Fitting a nanobody to a DUF4142 domain

A surface that mixes charged and greasy side chains poses a chemical problem: covering nonpolar groups pays, while stripping water from a charge costs energy unless a suitable partner replaces it. A nanobody faces that problem on this target, a DUF4142 domain-containing protein from Rhodanobacteraceae. All structures and binding effects here are computed, not measured.

Target sequence: MRTFASLIIALFLAGTASAESARSSAADTDFVRKASSGNLTEIALGKLAADQASSDDVKKYAAQMVIDHSRSNEQLGKLAGSKGIQIATAPDVAQQQDIDRLKGLDGANFDRAYSDLMLRSHKLTSGLYELEATKGEDTEIRAFAHDTLPLLREHEKLADSLPPF

Starting nanobody sequence: QLQLVESGGGLVQAGGSLRLSCTASGSATAMGWFRQGPGKEREFVASIRVGSGNTYYADSVKGRFTISRDNAKNTLYLQMNSLKSEDTAVYYCAAETFSRSGEIIIHWGKGTRVTVSS

Predicted structure:
């Protein structure tokens, strides 16, 4: 292995410290951005549900989403920052479209749309985290994905217990 | 192209009972019933999550209507008891699927009419 190991002084080449910190692959970086963007979206939707949901079960679920995804995003941000990886600062375009759509709903219509969106989004997010946990190159990001998966699967089960439509 | 075919609608006296059926041509993640009364917007009646089996009801039908599903026949049922004139509507079967890209797709049947006479 042509290790940098000797990052030694002689390795002042243009390949900066960032080159070896590149144990974070492009896939790891993409995961961090998508995971962070997803956390911001879940937080925004959960707060929206506090105002617009009518079902106590939906409100309880949404409150848990705000707590869990805020905590997860804080953990992810610290991890990403330690590696010079930028996290998302906002939902992506499709995620914002989902937020905007739900803003136009209230009562039972909100409850059903939110519940369906939560089931869909957590199925997709579990797939994202599974891929990172198994194929990621950065040991710490991979561990973060692996350690977070059980929580995301529990969120999915809870969403499946909420009203569809 | 998920197909939904309702049956079981008809004329029934107030206080009576009726059972609606809806056969689906394929798999769905959730199924449900909606209804549209004269001069009214379509409203939610009841639904079921196919995976968990959890059921949900509009307040106006709780205790009187029961939704159920026969997985082997891919058929959704709505047992309607203690019918009232305000239950008069066209009843629509609905099914939910997710596309390969994860988009939510709602499929609708053509409806079956229920008329409750006093």
């Amino acid at each position: 292995m042509r290790t940098f190991a000797s990052l030694i002084i002689a390795l002042f080449l243009a390949g900066t410290a960032s080159a070896e910190s590149a144990r974070s692959s492009a896939a790891d970086t993409d995961f961090v951005r998508k995971a962070s963007s997803g956390n911001l979206t879940e937080i925004a939707l959960g707060k929206l549900a506090a105002d617009q949901a009518s079902s106590d079960d939906v409100k309880k679920y949404a409150a848990q989403m705000v707590i869990d995804h805020s905590r997860s995003n804080e953990q992810l941000g610290k991890l990403a920052g330690s590696k010079g990886i930028q996290i998302a600062t906002a939902p992506d375009v499709a995620q914002q479209q989902d937020i905007d759509r739900l803003k136009g709903l209230d009562g039972a219509n909100f409850d059903r749309a939110y519940s369906d969106l939560m089931l869909r989004s957590h199925k997709l997010t579990s797939g994202l985290y599974e891929l990172e946990a198994t194929k990621g190159e950065d040991t710490e990001i991979r561990a973060f994905a692996h350690d977070t998966l059980p929580l995301l699967r529990e969120h999915e089960k809870l969403a499946d217990s909420l009203p569809p439509f | 192209q998920l197909q939904l075919v309702e049956s079981g609608g008809g004329l029934v006296q107030a206080g009576g009972s009726l059972r609606l059926s809806c056969t689906a041509s394929g798999s769905a993640t959730a199924m449900g019933w909606f209804r549209q009364g004269p001069g009214k917007e379509r409203e939610f009646v009841a639904s079921i999550r196919v995976g968990s089996g959890n059921t949900y009801y509009a307040d106006s039908v709780k205790g009187r209507f029961t939704i159920s599903r026969d997985n082997a026949k891919n058929t959704l049922y709505l047992q309607m008891n203690s019918l009232k004139s305000e239950d008069t509507a066209v009843y629509y079967c609905a099914a939910e699927t997710f596309s390969r890209s994860g988009e939510i797709i709602i499929h609708w049947g053509k409806g079956t009419r229920v008329t409750v006479s006093s």

Residues are numbered sequentially along each chain, without an antibody numbering scheme. Each variant is made by mutating the baseline, the best nanobody so far.

Does E96→L with G102→Q give the binder better predicted affinity than the starting design has? Yes, better, and this variant becomes the baseline. The start has no reliable placement on the target, whereas binder L96 now rests against target R112, P164 and F165, and binder Q102 makes a backbone hydrogen bond with target R101. Leucine plausibly suits the proline and phenyl rings better than a charged glutamate does, but the two mutations arrive together, so neither can claim the gain.

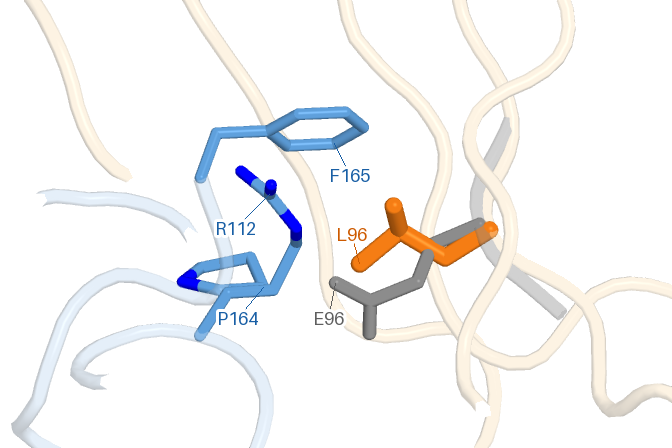
E96→L near target R112, P164 and F165, with the old binder laid onto the new pose, the old side chain gray, the new one orange and target residues blue. The close-ups each come from a single predicted structure, whose polar contacts are dashed; some don't hold up in repeat predictions, and the text doesn't count them.

Is R49→Y a good or bad idea for binding? A bad idea: predicted binding drops, and R49 stays. The binder's arginine lies against target L119, D160 and P164, forms a salt bridge with D160 and hydrogen-bonds to the backbone of L162. Tyrosine keeps the packing and the backbone bond, and adds another to the backbone of target A159, but it cannot pair charges. Among other shifts, binder N54 loses its hydrogen bond to target D160. Poorer partnering of that aspartate is a likely cost.

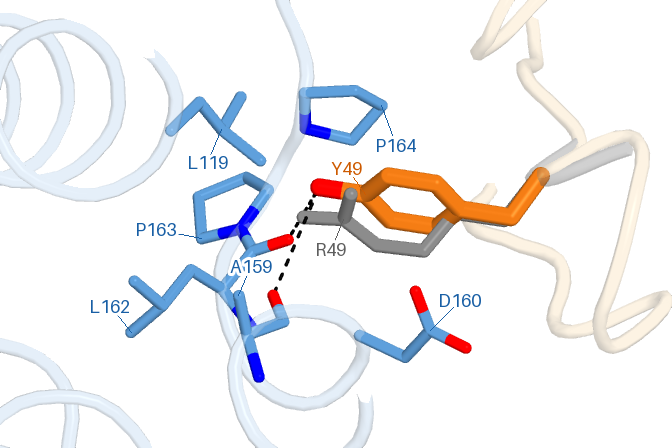
R49→Y near target L119, A159, D160, L162 and P164, with the old binder laid onto the new pose.

Does the E103→W variant bind more tightly than the baseline? No, it is predicted to bind far less tightly and is set aside. Binder E103 touches target R101, but with tryptophan there the nanobody has no dependable bound position. An acidic side chain may suit the neighborhood of that arginine better than a bulky ring, although this contact alone hardly explains so large a loss.

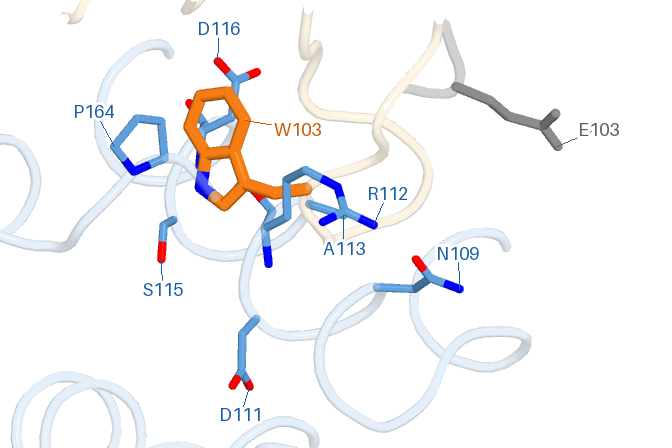
E103→W laid onto the earlier pose, with target N109, D111, R112, A113 and D116.

Does R49→N with L96→V improve on the baseline's affinity? No, computed affinity is far poorer, and neither mutation is kept. In the baseline, binder R49 pairs with target D160 while binder L96 meets target R112, P164 and F165. The variant yields no convincing complex. Both replacements are shorter and one removes a charge, so either or both could be responsible.

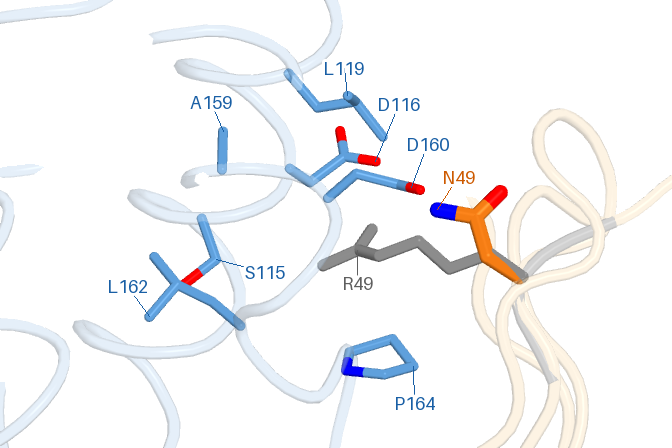
R49→N laid onto the earlier pose, with target L119, D160, L162 and P164.

And I104→L, good or bad for binding? Good: predicted affinity rises, and L104 joins the baseline. Before and after, this binder position lies against R112, A113 and D116 on a target helix, so the contacts do not explain the gain. Leucine branches farther from the backbone than isoleucine and may settle more comfortably on the same surface.

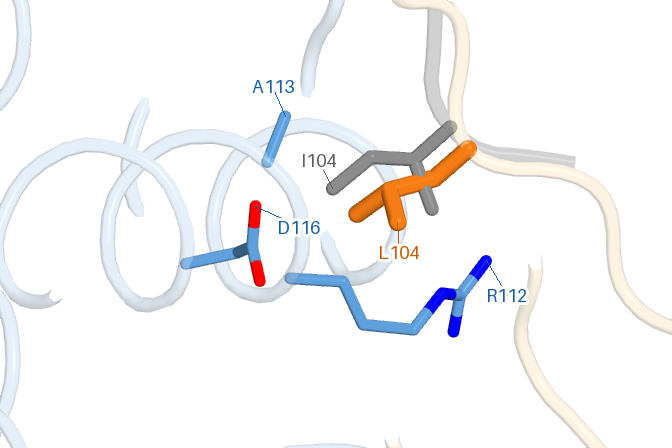
I104→L beside target R112, A113 and D116.

Does the variant with R49→V and Y56→A hold the target more tightly than the baseline does? No, far less tightly by prediction, so both mutations are dropped. Binder Y56 spreads across target S161, L162, P163 and P164 and hydrogen-bonds to the backbone of D160, whose side chain pairs with binder R49. With valine and alanine, no trustworthy pose emerges. These small nonpolar side chains presumably give up both reach and polar bonding, though their shares of the loss cannot be separated.

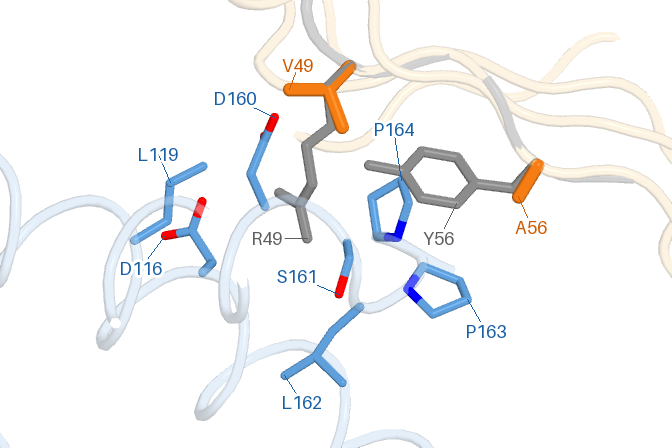
R49→V and Y56→A laid onto the earlier pose, with target L119 and D160 through P164.

Does L96→V alone give better affinity than the baseline has? No, modelled affinity is far poorer, and L96 stays. The binder's leucine reaches target R112, P164 and F165, while the valine variant cannot be placed reliably. Valine is also nonpolar but is a carbon shorter and branches earlier, which suggests that reach and shape matter here. This mutation could have been enough to spoil its earlier pairing with R49→N.

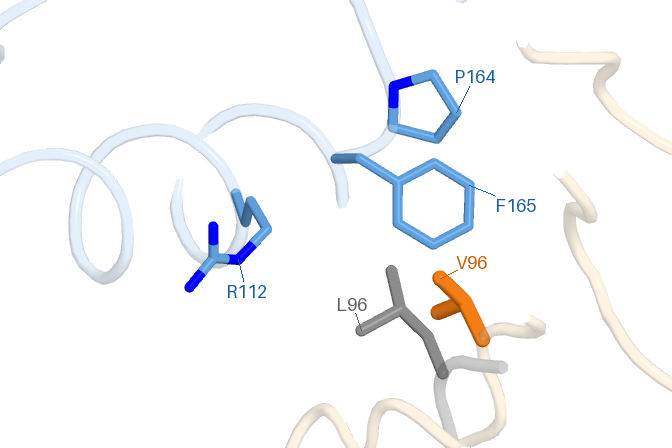
L96→V with target R112, P164 and F165.

Is Q102→W a good move or a bad one? A bad one: binding is expected to drop, so Q102 remains. The backbone hydrogen bond with target R101 survives, and tryptophan adds packing against target R120. Elsewhere, binder R49 gains contact with target D160 and binder L96 parts from target R112. These changes give no clear reason for the loss, but they show that added contact need not improve a design.

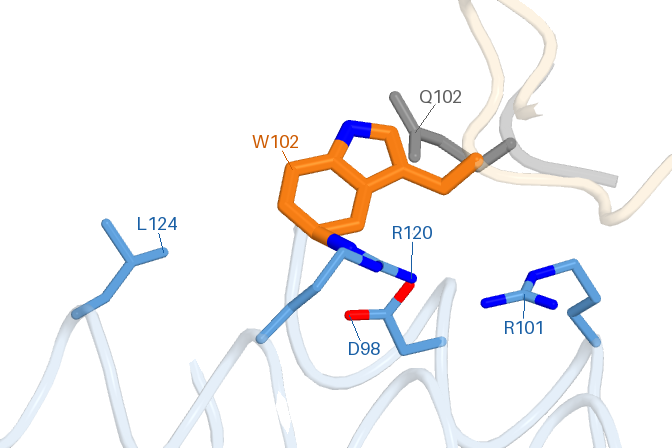
Q102→W with target D98, R101, R120 and L124.

Does the S52→H variant bind more tightly than the baseline? No, its predicted binding is far weaker, and serine is retained. Binder S52 hydrogen-bonds to target D160. Histidine keeps such a bond and also presses against the aspartate, so the contacts do not account for the fall. One possibility is that a ring crowds a spot where a small hydroxyl fits easily.

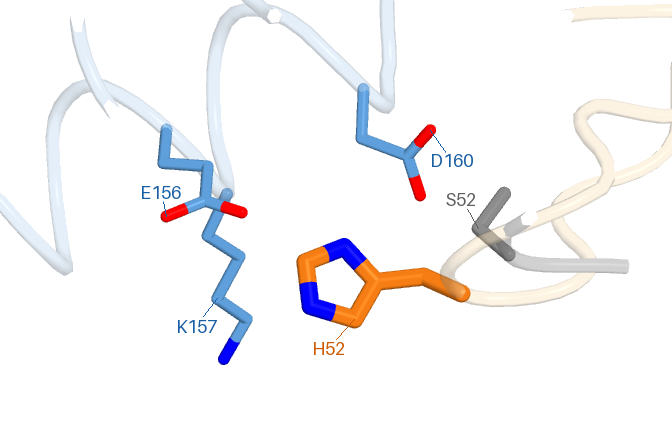
S52→H near target E156, K157 and D160.

Does N54→V bring better affinity than the baseline's? No, poorer computed affinity, so N54 stays. The binder's asparagine both touches and hydrogen-bonds to target D160, whereas valine only grazes target D160 and S161. Binder R49 again gains contact with target D160, and binder L96 loses target R112. The simplest reading is that the carboxylate favors a hydrogen-bond donor, which valine's side chain lacks.

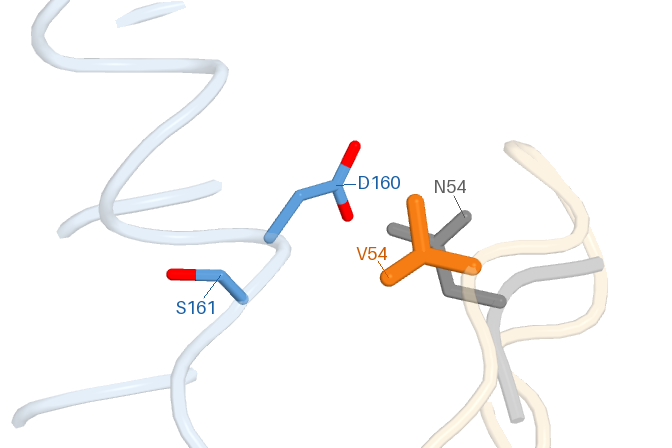
N54→V beside target D160 and S161.

What about M31→L with F98→R, good idea or bad? A good idea: predicted affinity rises greatly, and both enter the baseline. Binder position 31 only brushes target F165, before and after. At binder position 98, phenylalanine lies against target D116 and R120, while arginine forms a salt bridge with D116 and still leans on R120 despite their like charges. Binder A30 and I106 also gain contact with target F165, and binder Q102 gains a hydrogen bond to target R120, though binder L96 loses target R112. The salt bridge is an attractive explanation, but this variant does not isolate it.

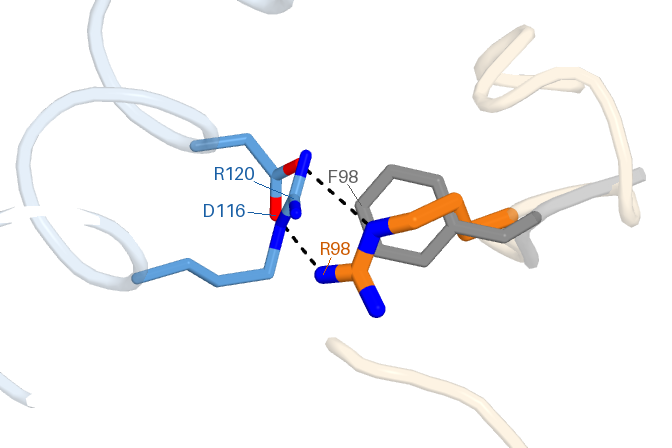
F98→R beside target D116 and R120.

Does the variant with R98→F and L104→I bind more tightly than the baseline? No, it is modelled as binding far less tightly, and both reversions are discarded. Binder F98 touches target D116 but loses the salt bridge and the contact with target R120. Binder I104 meets target R112 and A113 where leucine meets R112 and D116. Binder L96 also slips off target P164, while binder F44 gains target F165. Since binder L31 is still present, it evidently cannot sustain the improvement alone.

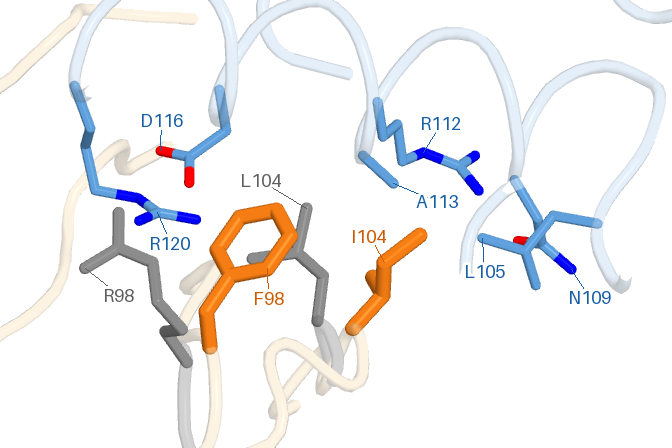
R98→F and L104→I with target R112, A113, D116 and R120.

Does R98→Q give the binder better affinity than the baseline has? No, predicted affinity is poorer, and R98 is kept. Glutamine hydrogen-bonds to target D116 in place of the salt bridge and no longer rests on target R120, while binder Q102 loses its packing against target R101. This single mutation suggests that arginine's charge pairing and reach outweigh any repulsion from target R120.

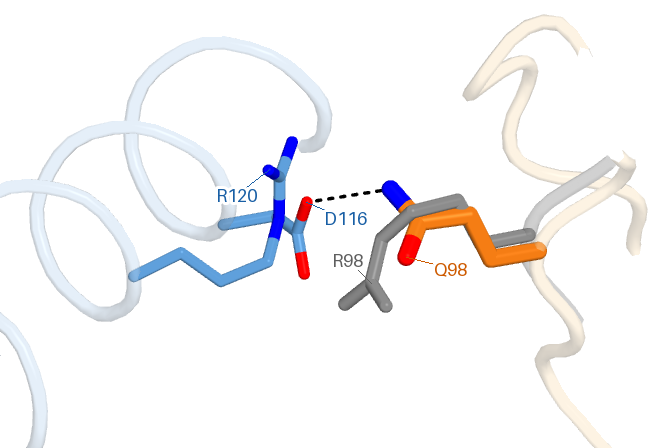
R98→Q beside target D116 and R120.

Is A30→L with A94→F good or bad for binding? Bad: computed binding drops steeply, and both alanines stay. Binder A30 sits against target P164 and F165, and binder A94 also touches that phenylalanine. With both enlarged, the nanobody finds no credible pose. The larger side chains may fill the space that the target's C-terminal residue occupies, though either mutation could be the main cause.

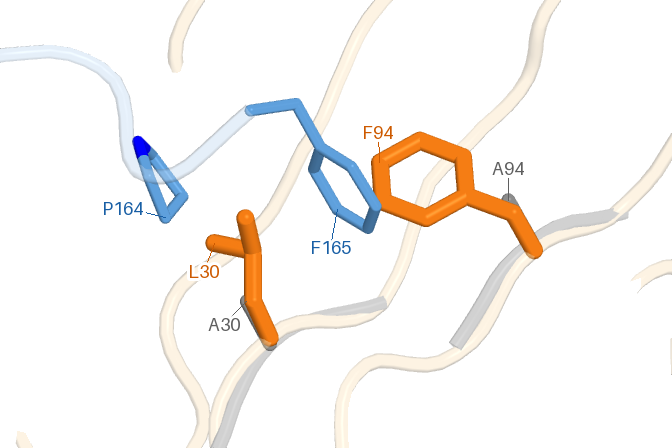
A30→L and A94→F laid onto the earlier pose, with target P164 and F165.

Does the L96→Y variant bind more tightly than the baseline? No, less tightly in the prediction, so leucine remains. Binder L96 contacts target P164 and F165. Tyrosine keeps F165 and adds packing and a hydrogen bond to target R112, but gives up P164. Among other shifts, binder I106 loses target R112. Alongside the valine result, this suggests that the position favors a medium-sized nonpolar side chain.

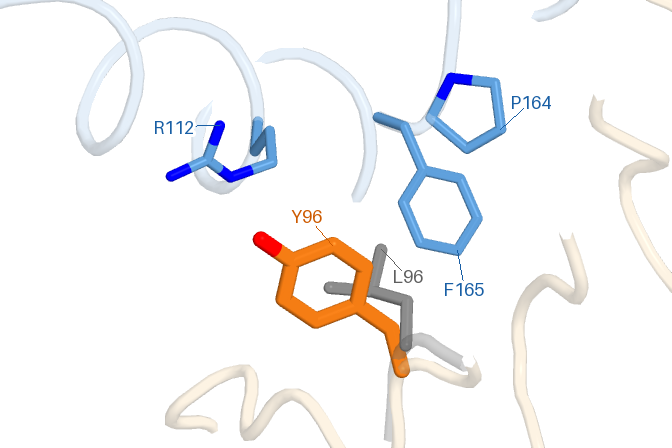
L96→Y with target R112, P164 and F165.

The best design overall carries M31→L, E96→L, F98→R, G102→Q and I104→L. It is predicted to bind far better than the start, and its interface is modelled with confidence.

Final nanobody sequence: QLQLVESGGGLVQAGGSLRLSCTASGSATALGWFRQGPGKEREFVASIRVGSGNTYYADSVKGRFTISRDNAKNTLYLQMNSLKSEDTAVYYCAALTRSRSQELIIHWGKGTRVTVSS

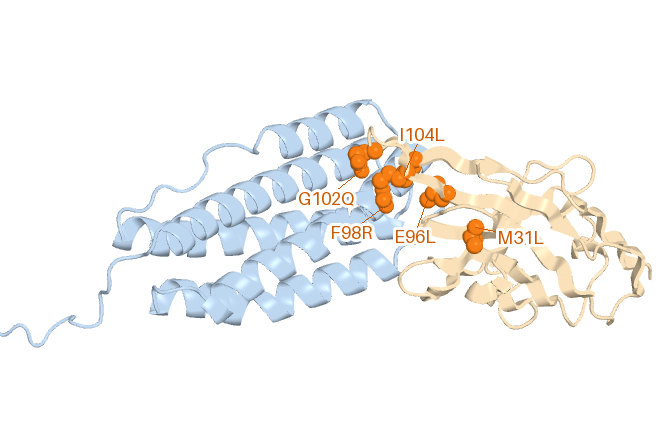
The whole final complex, with the target pale blue, the binder pale orange and the side chains that differ from the start as orange spheres.

What does this target want from a binder? Around target P164 and F165, the predictions favor a snug, mostly nonpolar cradle: leucine at binder position 96, small alanines at 30 and 94, and further contact from binder F34, S47 and I106. Around target D160, they favor a positive charge and hydrogen-bond donors, supplied by binder R49, S52 and N54, with binder Y56 lying along the adjoining stretch of chain. On the helical surface nearby, they favor binder R98 paired with target D116, binder L104 against target R112 and D116, and binder Q102 bonded to target R101 and R120.

The predictions argue against shortening or enlarging binder L96, bulking up both alanines together, trading binder R49 or R98 for neutral residues, or removing the donor at binder N54. They also disfavor the rings tried at binder positions 52, 102 and 103, even where a ring adds contact.